A nanobody against a Cro/C1-type helix-turn-helix domain

The nanobody covered a patch formed by the target's first helix, a short loop with the helix ends on either side, and an acidic stretch near the C-terminus. The target was a Cro/C1-type helix-turn-helix domain protein. All structures here were computed rather than measured, and each change in binding reflects how a structure prediction model scored the interface.

Target sequence: MTGIEAIKQNMTLAELSRRLGITRGAVAQWKAKIPAERVLQIEKVTGIDRSILRPDLFSEEGHSA

Starting nanobody: QVQLVESGGGLVQAGGSLTLSCVASGRIEFILTMGWFRQAPGKEREFVAAIRLRRGRTNYADSVKGRFTISRDDAKNTVYLQMNSLKPEETAVYYCAARFNNDLPESDTLGAYWGQGTQVTVSS

Predicted complex (target, then binder):
């Protein structure tokens, strides 16, 4: 289960590229894995939690009060 | 994709009570927060209540605190909104929302999934 799969539930990769201000080709290059340096920006423009986007880099936050 | 289906709307007298339900299906494993919004005719959609699914922490709009309760059924992908002491100004279409984030901010619905809405009408 990848962060790309979660994004695709909400929007096209074309819309993602528009929100990030980069080309559709640049987004397409990511294939299986969102670049680490873009995770926080993608969280901001998609509303998808960073722990879903890259679970290997960020622990789950669902337990805060 | 995530699908949300609301039920429980209807006509009720002022001071009465009503319970709304929302059932989630599809890729529900991504959902971290569910909640309710409402939209009265000619007005902007406004936040009502939210629940974080993992811990059950709840948030309410000030206008409904003490009268409305959001809850969930642990065994089903269902959240409920118990509405008590209803007022005529609470007449609106009530929408269920879900997000892949731990927040369901009062004004920010980015990336939210929405149900079709259920009409609640409160008569005097």
């Amino acid at each position: 289960m990848t962060g790309i799969e979660a994004i695709k539930q909400n929007m096209t990769l074309a819309e993602l590229s528009r929100r990030l201000g980069i080309t559709r080709g640049a987004v397409a290059q990511w294939k299986a894995k969102i670049p680490a340096e873009r995770v926080l920006q993608i969280e901001k423009v998609t509303g998808i939690d960073r722990s879903i986007l890259r679970p290997d880099l960020f622990s789950e936050e669902g337990h805060s009060a | 994709q995530v699908q949300l289906v609301e039920s429980g709307g209807g006509l009720v007298q002022a001071g009465g009570s009503l319970t709304l339900s929302c059932v989630a299906s599809g890729r529900i494993e991504f959902i971290l927060t569910m909640g309710w919004f409402r939209q009265a005719p000619g007005k902007e959609r406004e936040f009502v209540a939210a629940i974080r699914l993992r811990r059950g922490r709840t948030n309410y709009a000030d206008s409904v605190k003490g009268r409305f309760t959001i809850s969930r059924d642990d065994a089903k992908n269902t959240v409920y909104l118990q509405m008590n002491s209803l007022k005529p100004e609470e007449t609106a279409v009530y929408y269920c929302a879900a997000r892949f984030n731990n927040d369901l901010p009062e004004s920010d619905t980015l990336g939210a999934y929405w149900g079709q809405g259920t009409q609640v009408t409160v008569s005097s």

Numbering runs sequentially along each chain, not by an antibody scheme. At the start, the binder's CDR1 lay on the first helix, where its Arg27 paired with target Glu5. CDR2 reached target Glu60 through Arg54, and CDR3 followed the target loop from Gly47 to Asp49, its Phe100 making a backbone-to-backbone hydrogen bond with Asp49. Each design was made from, and compared with, the best so far, called the reference.

N101I, in CDR3, underperformed badly in silico. Binder Asn101 had hydrogen-bonded to the backbone of target Gly47 and rested against Gly47 and Asp49, whereas the variant could not be placed with confidence. A branched hydrocarbon probably fitted poorly against this polar loop.

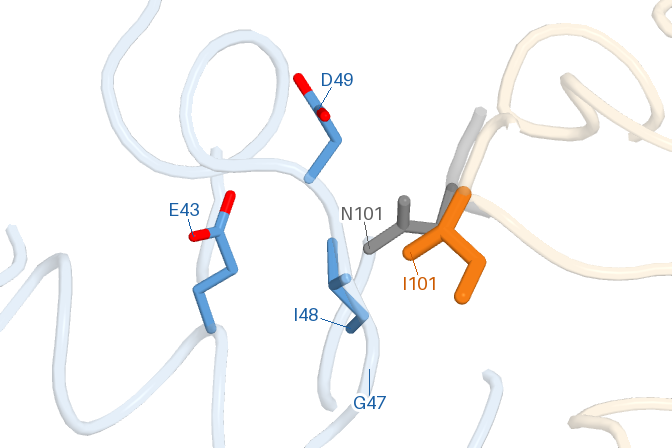
N101I laid onto the earlier pose, with the old side chain gray, the new one orange and target residues, including Gly47 and Asp49, blue. Here and below, any dashes link polar atoms that lie close in one sampled model; only those that persist from model to model count as bonds in the text.

F30H, in CDR1, was far inferior by the score. The binder's phenyl ring had lain against target Met1, Glu5, Ala6, Gln9 and Ile52, and histidine gave no reliable complex. Its smaller, more polar ring was presumably a poor cover for that partly hydrophobic surface.

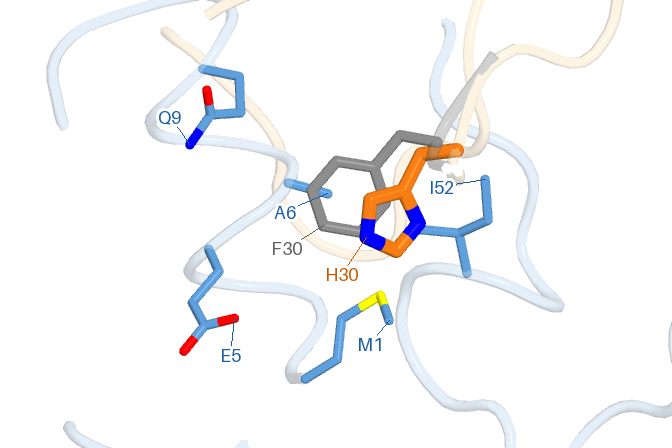
F30H superimposed on the earlier pose, near target Met1, Glu5, Ala6, Gln9 and Ile52.

A112I, in CDR3, outperformed the starting design in silico and became the reference. Neither side chain touched the target steadily, but binder Asn102 gained a hydrogen bond to target Asp49. The benefit may have been indirect, with the larger residue adjusting how CDR3 sat.

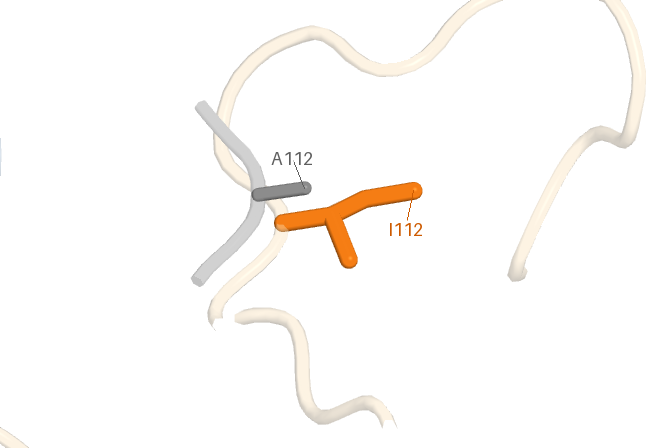
A112I, with no target residue close enough to be drawn.

With L110M, also in CDR3, the design was inferior by the score. Leucine had spanned target Val45, Thr46 and Gly47, while methionine kept only Thr46, and binder Phe30 lost target Ile52. The compact, branched leucine seemed to fit this helix end better than a flexible chain.

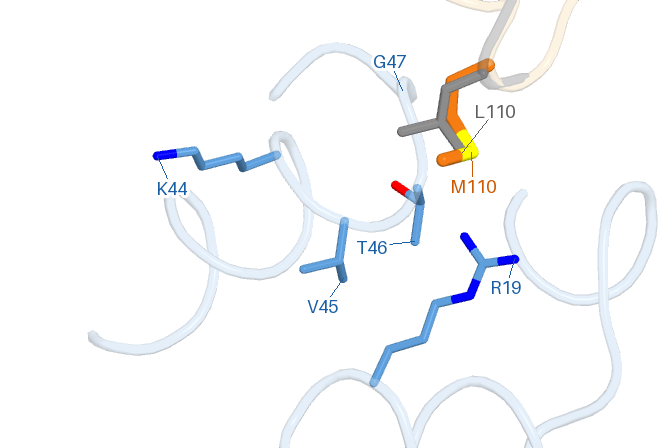
L110M beside target Val45, Thr46 and Gly47.

R57S+N102Y, in CDR2 and CDR3 respectively, underperformed by a wide margin in silico. Binder Arg57 had made no steady contact, whereas Asn102 had supplied the hydrogen bond to target Asp49. No dependable pose emerged, and this design alone could not say which substitution was responsible.

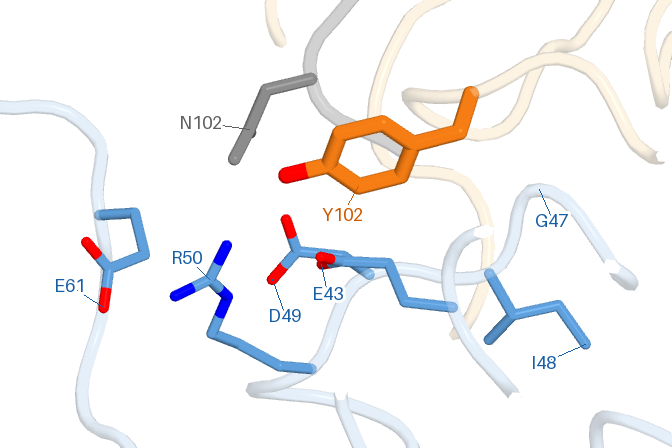
N102Y from the double variant, laid onto the earlier pose, with target Gly47, Asp49 and Glu61.

N102Y by itself was also far inferior by the score, again without a trustworthy pose. Tyrosine was therefore enough to cause the drop in this background, perhaps because it removed the bond to target Asp49 and its ring could not settle there.

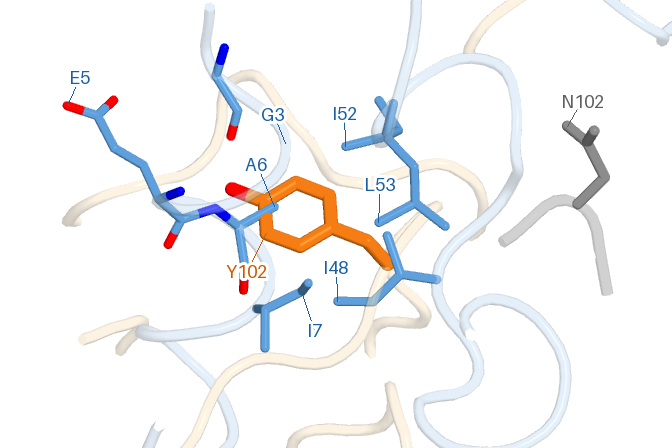
N102Y alone, superimposed on the earlier pose, with target Ala6, Ile48 and Ile52 among the residues drawn.

F30H, now on the Ile112 background, underperformed heavily in silico. Phenylalanine had been covering target Glu5, Ala6, Gln9 and Ile52, and histidine once more left the binding mode uncertain, supporting the need for a nonpolar ring.

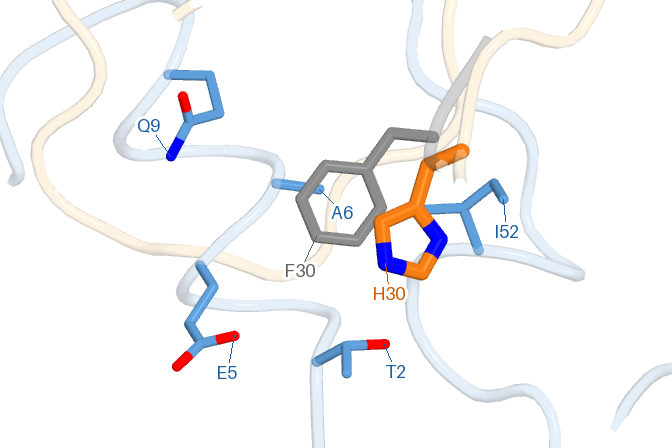
F30H laid onto the reference pose, near target Glu5, Ala6, Gln9 and Ile52.

G111A, in CDR3, was level with the reference by the score and was not kept. Glycine had only grazed target Asn10 and Thr46, and alanine leaned on Gly47. There was apparently room for a methyl group, but little to gain from it.

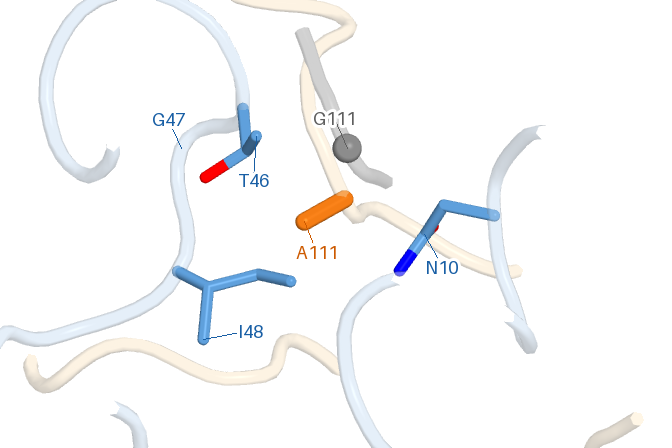
G111A with target Asn10, Thr46, Gly47 and Ile48.

R55S+N102Y proved far inferior by the score. In the reference, Arg55 of CDR2 formed a salt bridge with target Glu60 and Asn102 bonded to target Asp49. The variant gave up both side chains and had no convincing pose, but since N102Y alone had done as badly, the share of R55S was unclear.

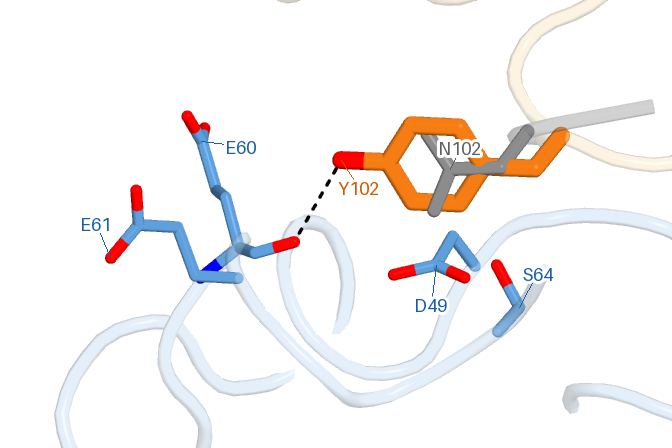
N102Y from the R55S+N102Y design, with target Asp49, Glu60, Glu61 and Ser64.

R55S alone underperformed in silico, though less severely. Serine, short and uncharged, lost the salt bridge to target Glu60 and found no steady partner. The binder's Phe30 also let go of target Ile52, and its Asn102 of target Asp49, suggesting that the charge pair had helped to steady the wider interface.

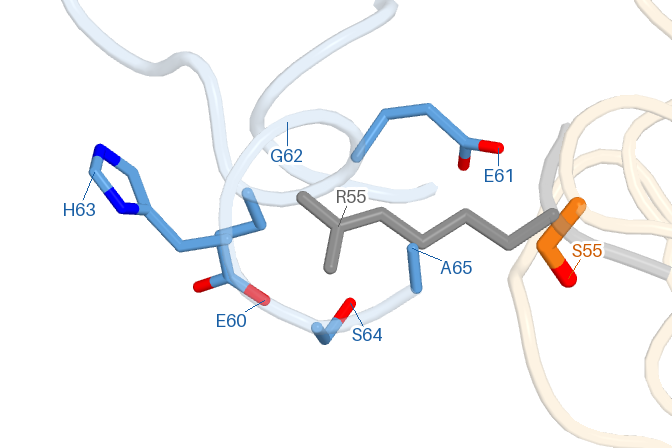
R55S near target Glu60, Glu61 and His63.

Y113L, at the end of CDR3, was inferior by the score. Tyrosine had hydrogen-bonded to the backbone of target Gln9 and to Asn10, and had also rested on Asn10. Leucine, with no hydroxyl, merely brushed the two. Binder Val2 gained a backbone hydrogen bond to Gln9, but Phe30 lost target Ile52.

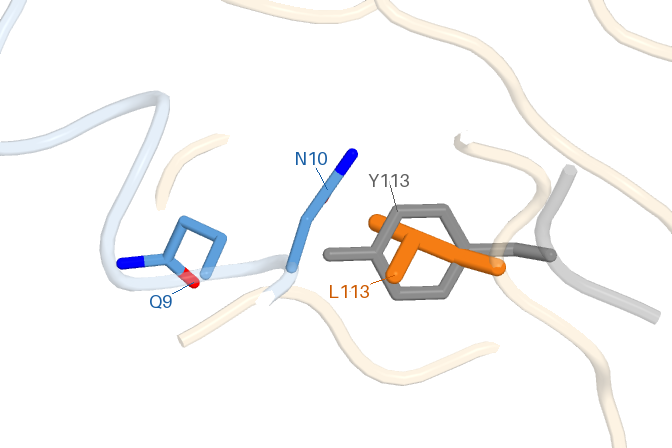
Y113L facing target Gln9 and Asn10.

Y113N underperformed the reference greatly in silico. Asparagine made neither of tyrosine's hydrogen bonds and scarcely reached target Asn10, while binder Phe30 again lost target Ile52. Polarity alone was evidently insufficient, and the site seemed to need tyrosine's length and bulk as well.

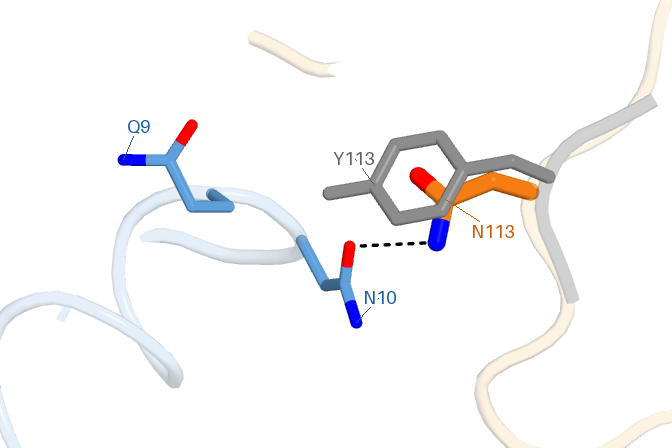
Y113N facing target Gln9 and Asn10.

For G111T, the result was far inferior by the score. Glycine had sat lightly against target Asn10 and Thr46, and threonine yielded no credible pose. As alanine had been tolerated, the likely problem was a branched side chain crowding the gap or straining the CDR3 backbone.

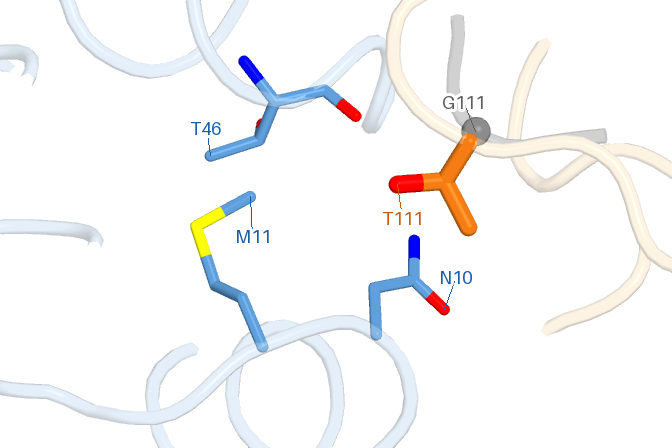
G111T superimposed on the earlier pose, with target Asn10, Met11 and Thr46.

R57S+N101S outperformed the reference in silico and replaced it. Binder position 57 had no steady target contact before or after. Ser101 gave up asparagine's hydrogen bond to target Gly47 and only skimmed Gly47 and Asp49. These contacts did not explain the gain, and neither substitution could be credited alone. The bond was clearly dispensable, so isoleucine's earlier trouble more likely came from its shape or hydrophobicity.

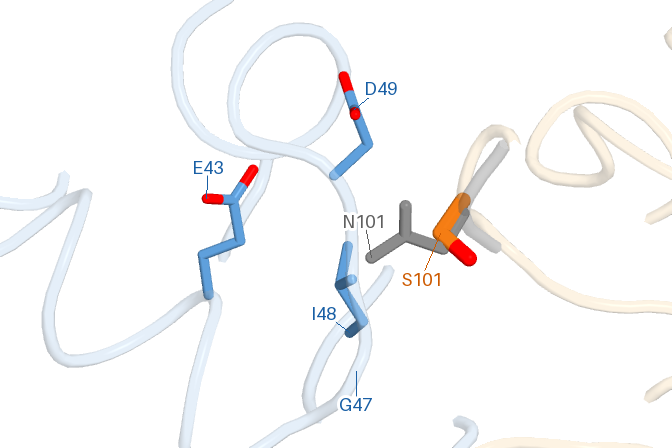
N101S beside target Glu43, Gly47, Ile48 and Asp49.

N102Y, made on this new reference, was superior by the score and was carried forward. In place of a hydrogen bond to target Asp49, the ring lay against Asp49, Glu60 and His63. Binder Arg54 gained a salt bridge with Glu60, while binder Glu29 and Phe30 left target Met1. This design differed from the earlier R57S+N102Y only by Ser101, so the smaller neighbor plausibly gave tyrosine the freedom to reach the target's C-terminal stretch.

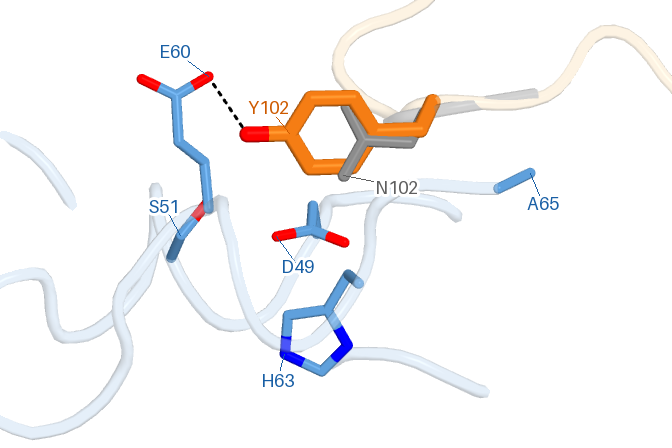
N102Y with target Asp49, Ser51, Glu60 and His63.

L110P underperformed drastically in silico. Binder Leu110 had still covered target Val45, Thr46 and Gly47, and with proline the complex was no longer predicted reliably. Proline is shorter and restricts the backbone, so it may have both removed that packing and bent CDR3.

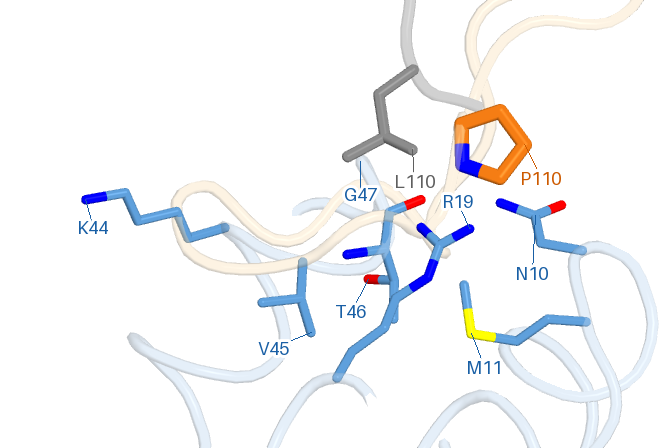
L110P laid onto the earlier pose, near target Val45, Thr46 and Gly47.

R55S this time performed about the same as the reference in silico and was not retained. Binder Arg55 had been only marginally in touch with target Glu60 and Glu61, and serine made no steady contact. With binder Arg54 now pairing with Glu60, the second arginine was probably redundant.

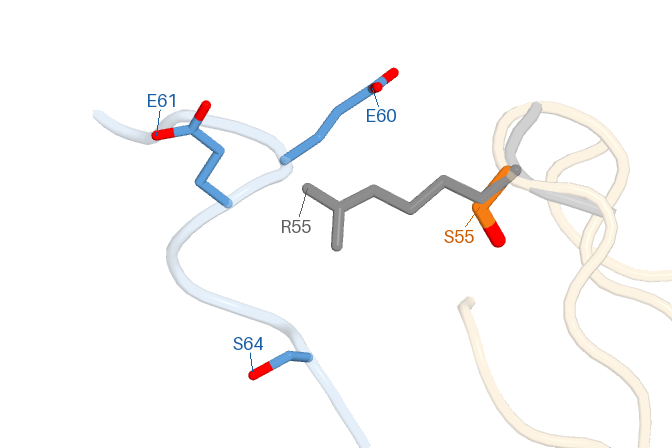
R55S near target Glu60, Glu61 and Ser64.

D103S, in CDR3, was far inferior by the score and left the pose unresolved. Binder Asp103 had no steady contact with the target, so the interface offered no explanation. It may have supported the loop's own conformation.

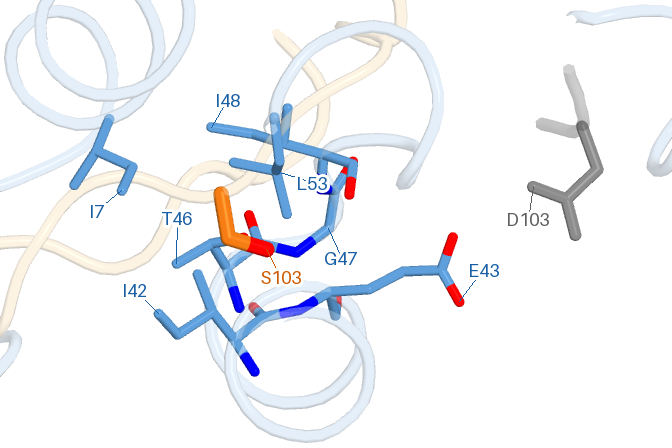
D103S superimposed on the earlier pose, with target Glu43, Thr46 and Gly47.

The best design overall carried R57S+N101S+N102Y+A112I. It was far superior to the start by the score, although its predicted interface was only moderately confident.

Final nanobody: QVQLVESGGGLVQAGGSLTLSCVASGRIEFILTMGWFRQAPGKEREFVAAIRLRRGSTNYADSVKGRFTISRDDAKNTVYLQMNSLKPEETAVYYCAARFSYDLPESDTLGIYWGQGTQVTVSS

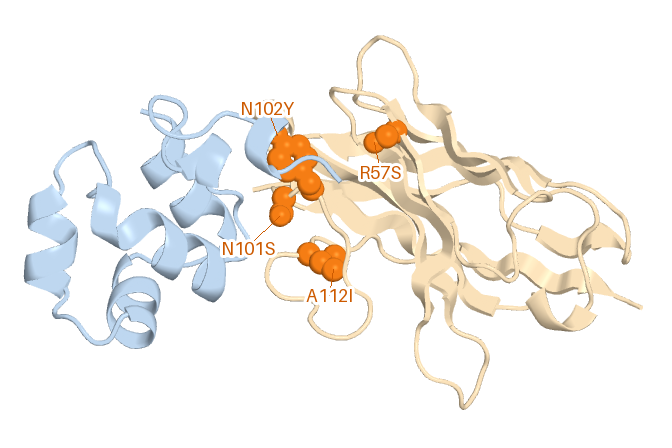
The final complex, with the target pale blue, the binder pale orange and the side chains that differ from the start as orange spheres.

The predictions favored a binder that held the target's first helix, loop and acidic stretch together. On the helix, they preferred phenylalanine at binder position 30, over target Ala6 and Ile52, and tyrosine at 113, bonding to target Gln9 and Asn10. Leucine at 110 best covered target Val45 to Gly47. Binder Arg27, Leu32 and Phe100 also contributed contacts but were never varied. Target Glu60 appeared to want an arginine partner, from binder position 54 or 55. Tyrosine at 102 was favored across target Asp49, Glu60 and His63 only once serine occupied 101, and isoleucine at 112 helped without steady contact.

The predictions argued against histidine at binder position 30, isoleucine at 101, tyrosine at 102 beside Asn101, methionine or proline at 110, threonine at 111, and leucine or asparagine at 113. They also favored keeping Asp103, even though it had no steady contact with the target.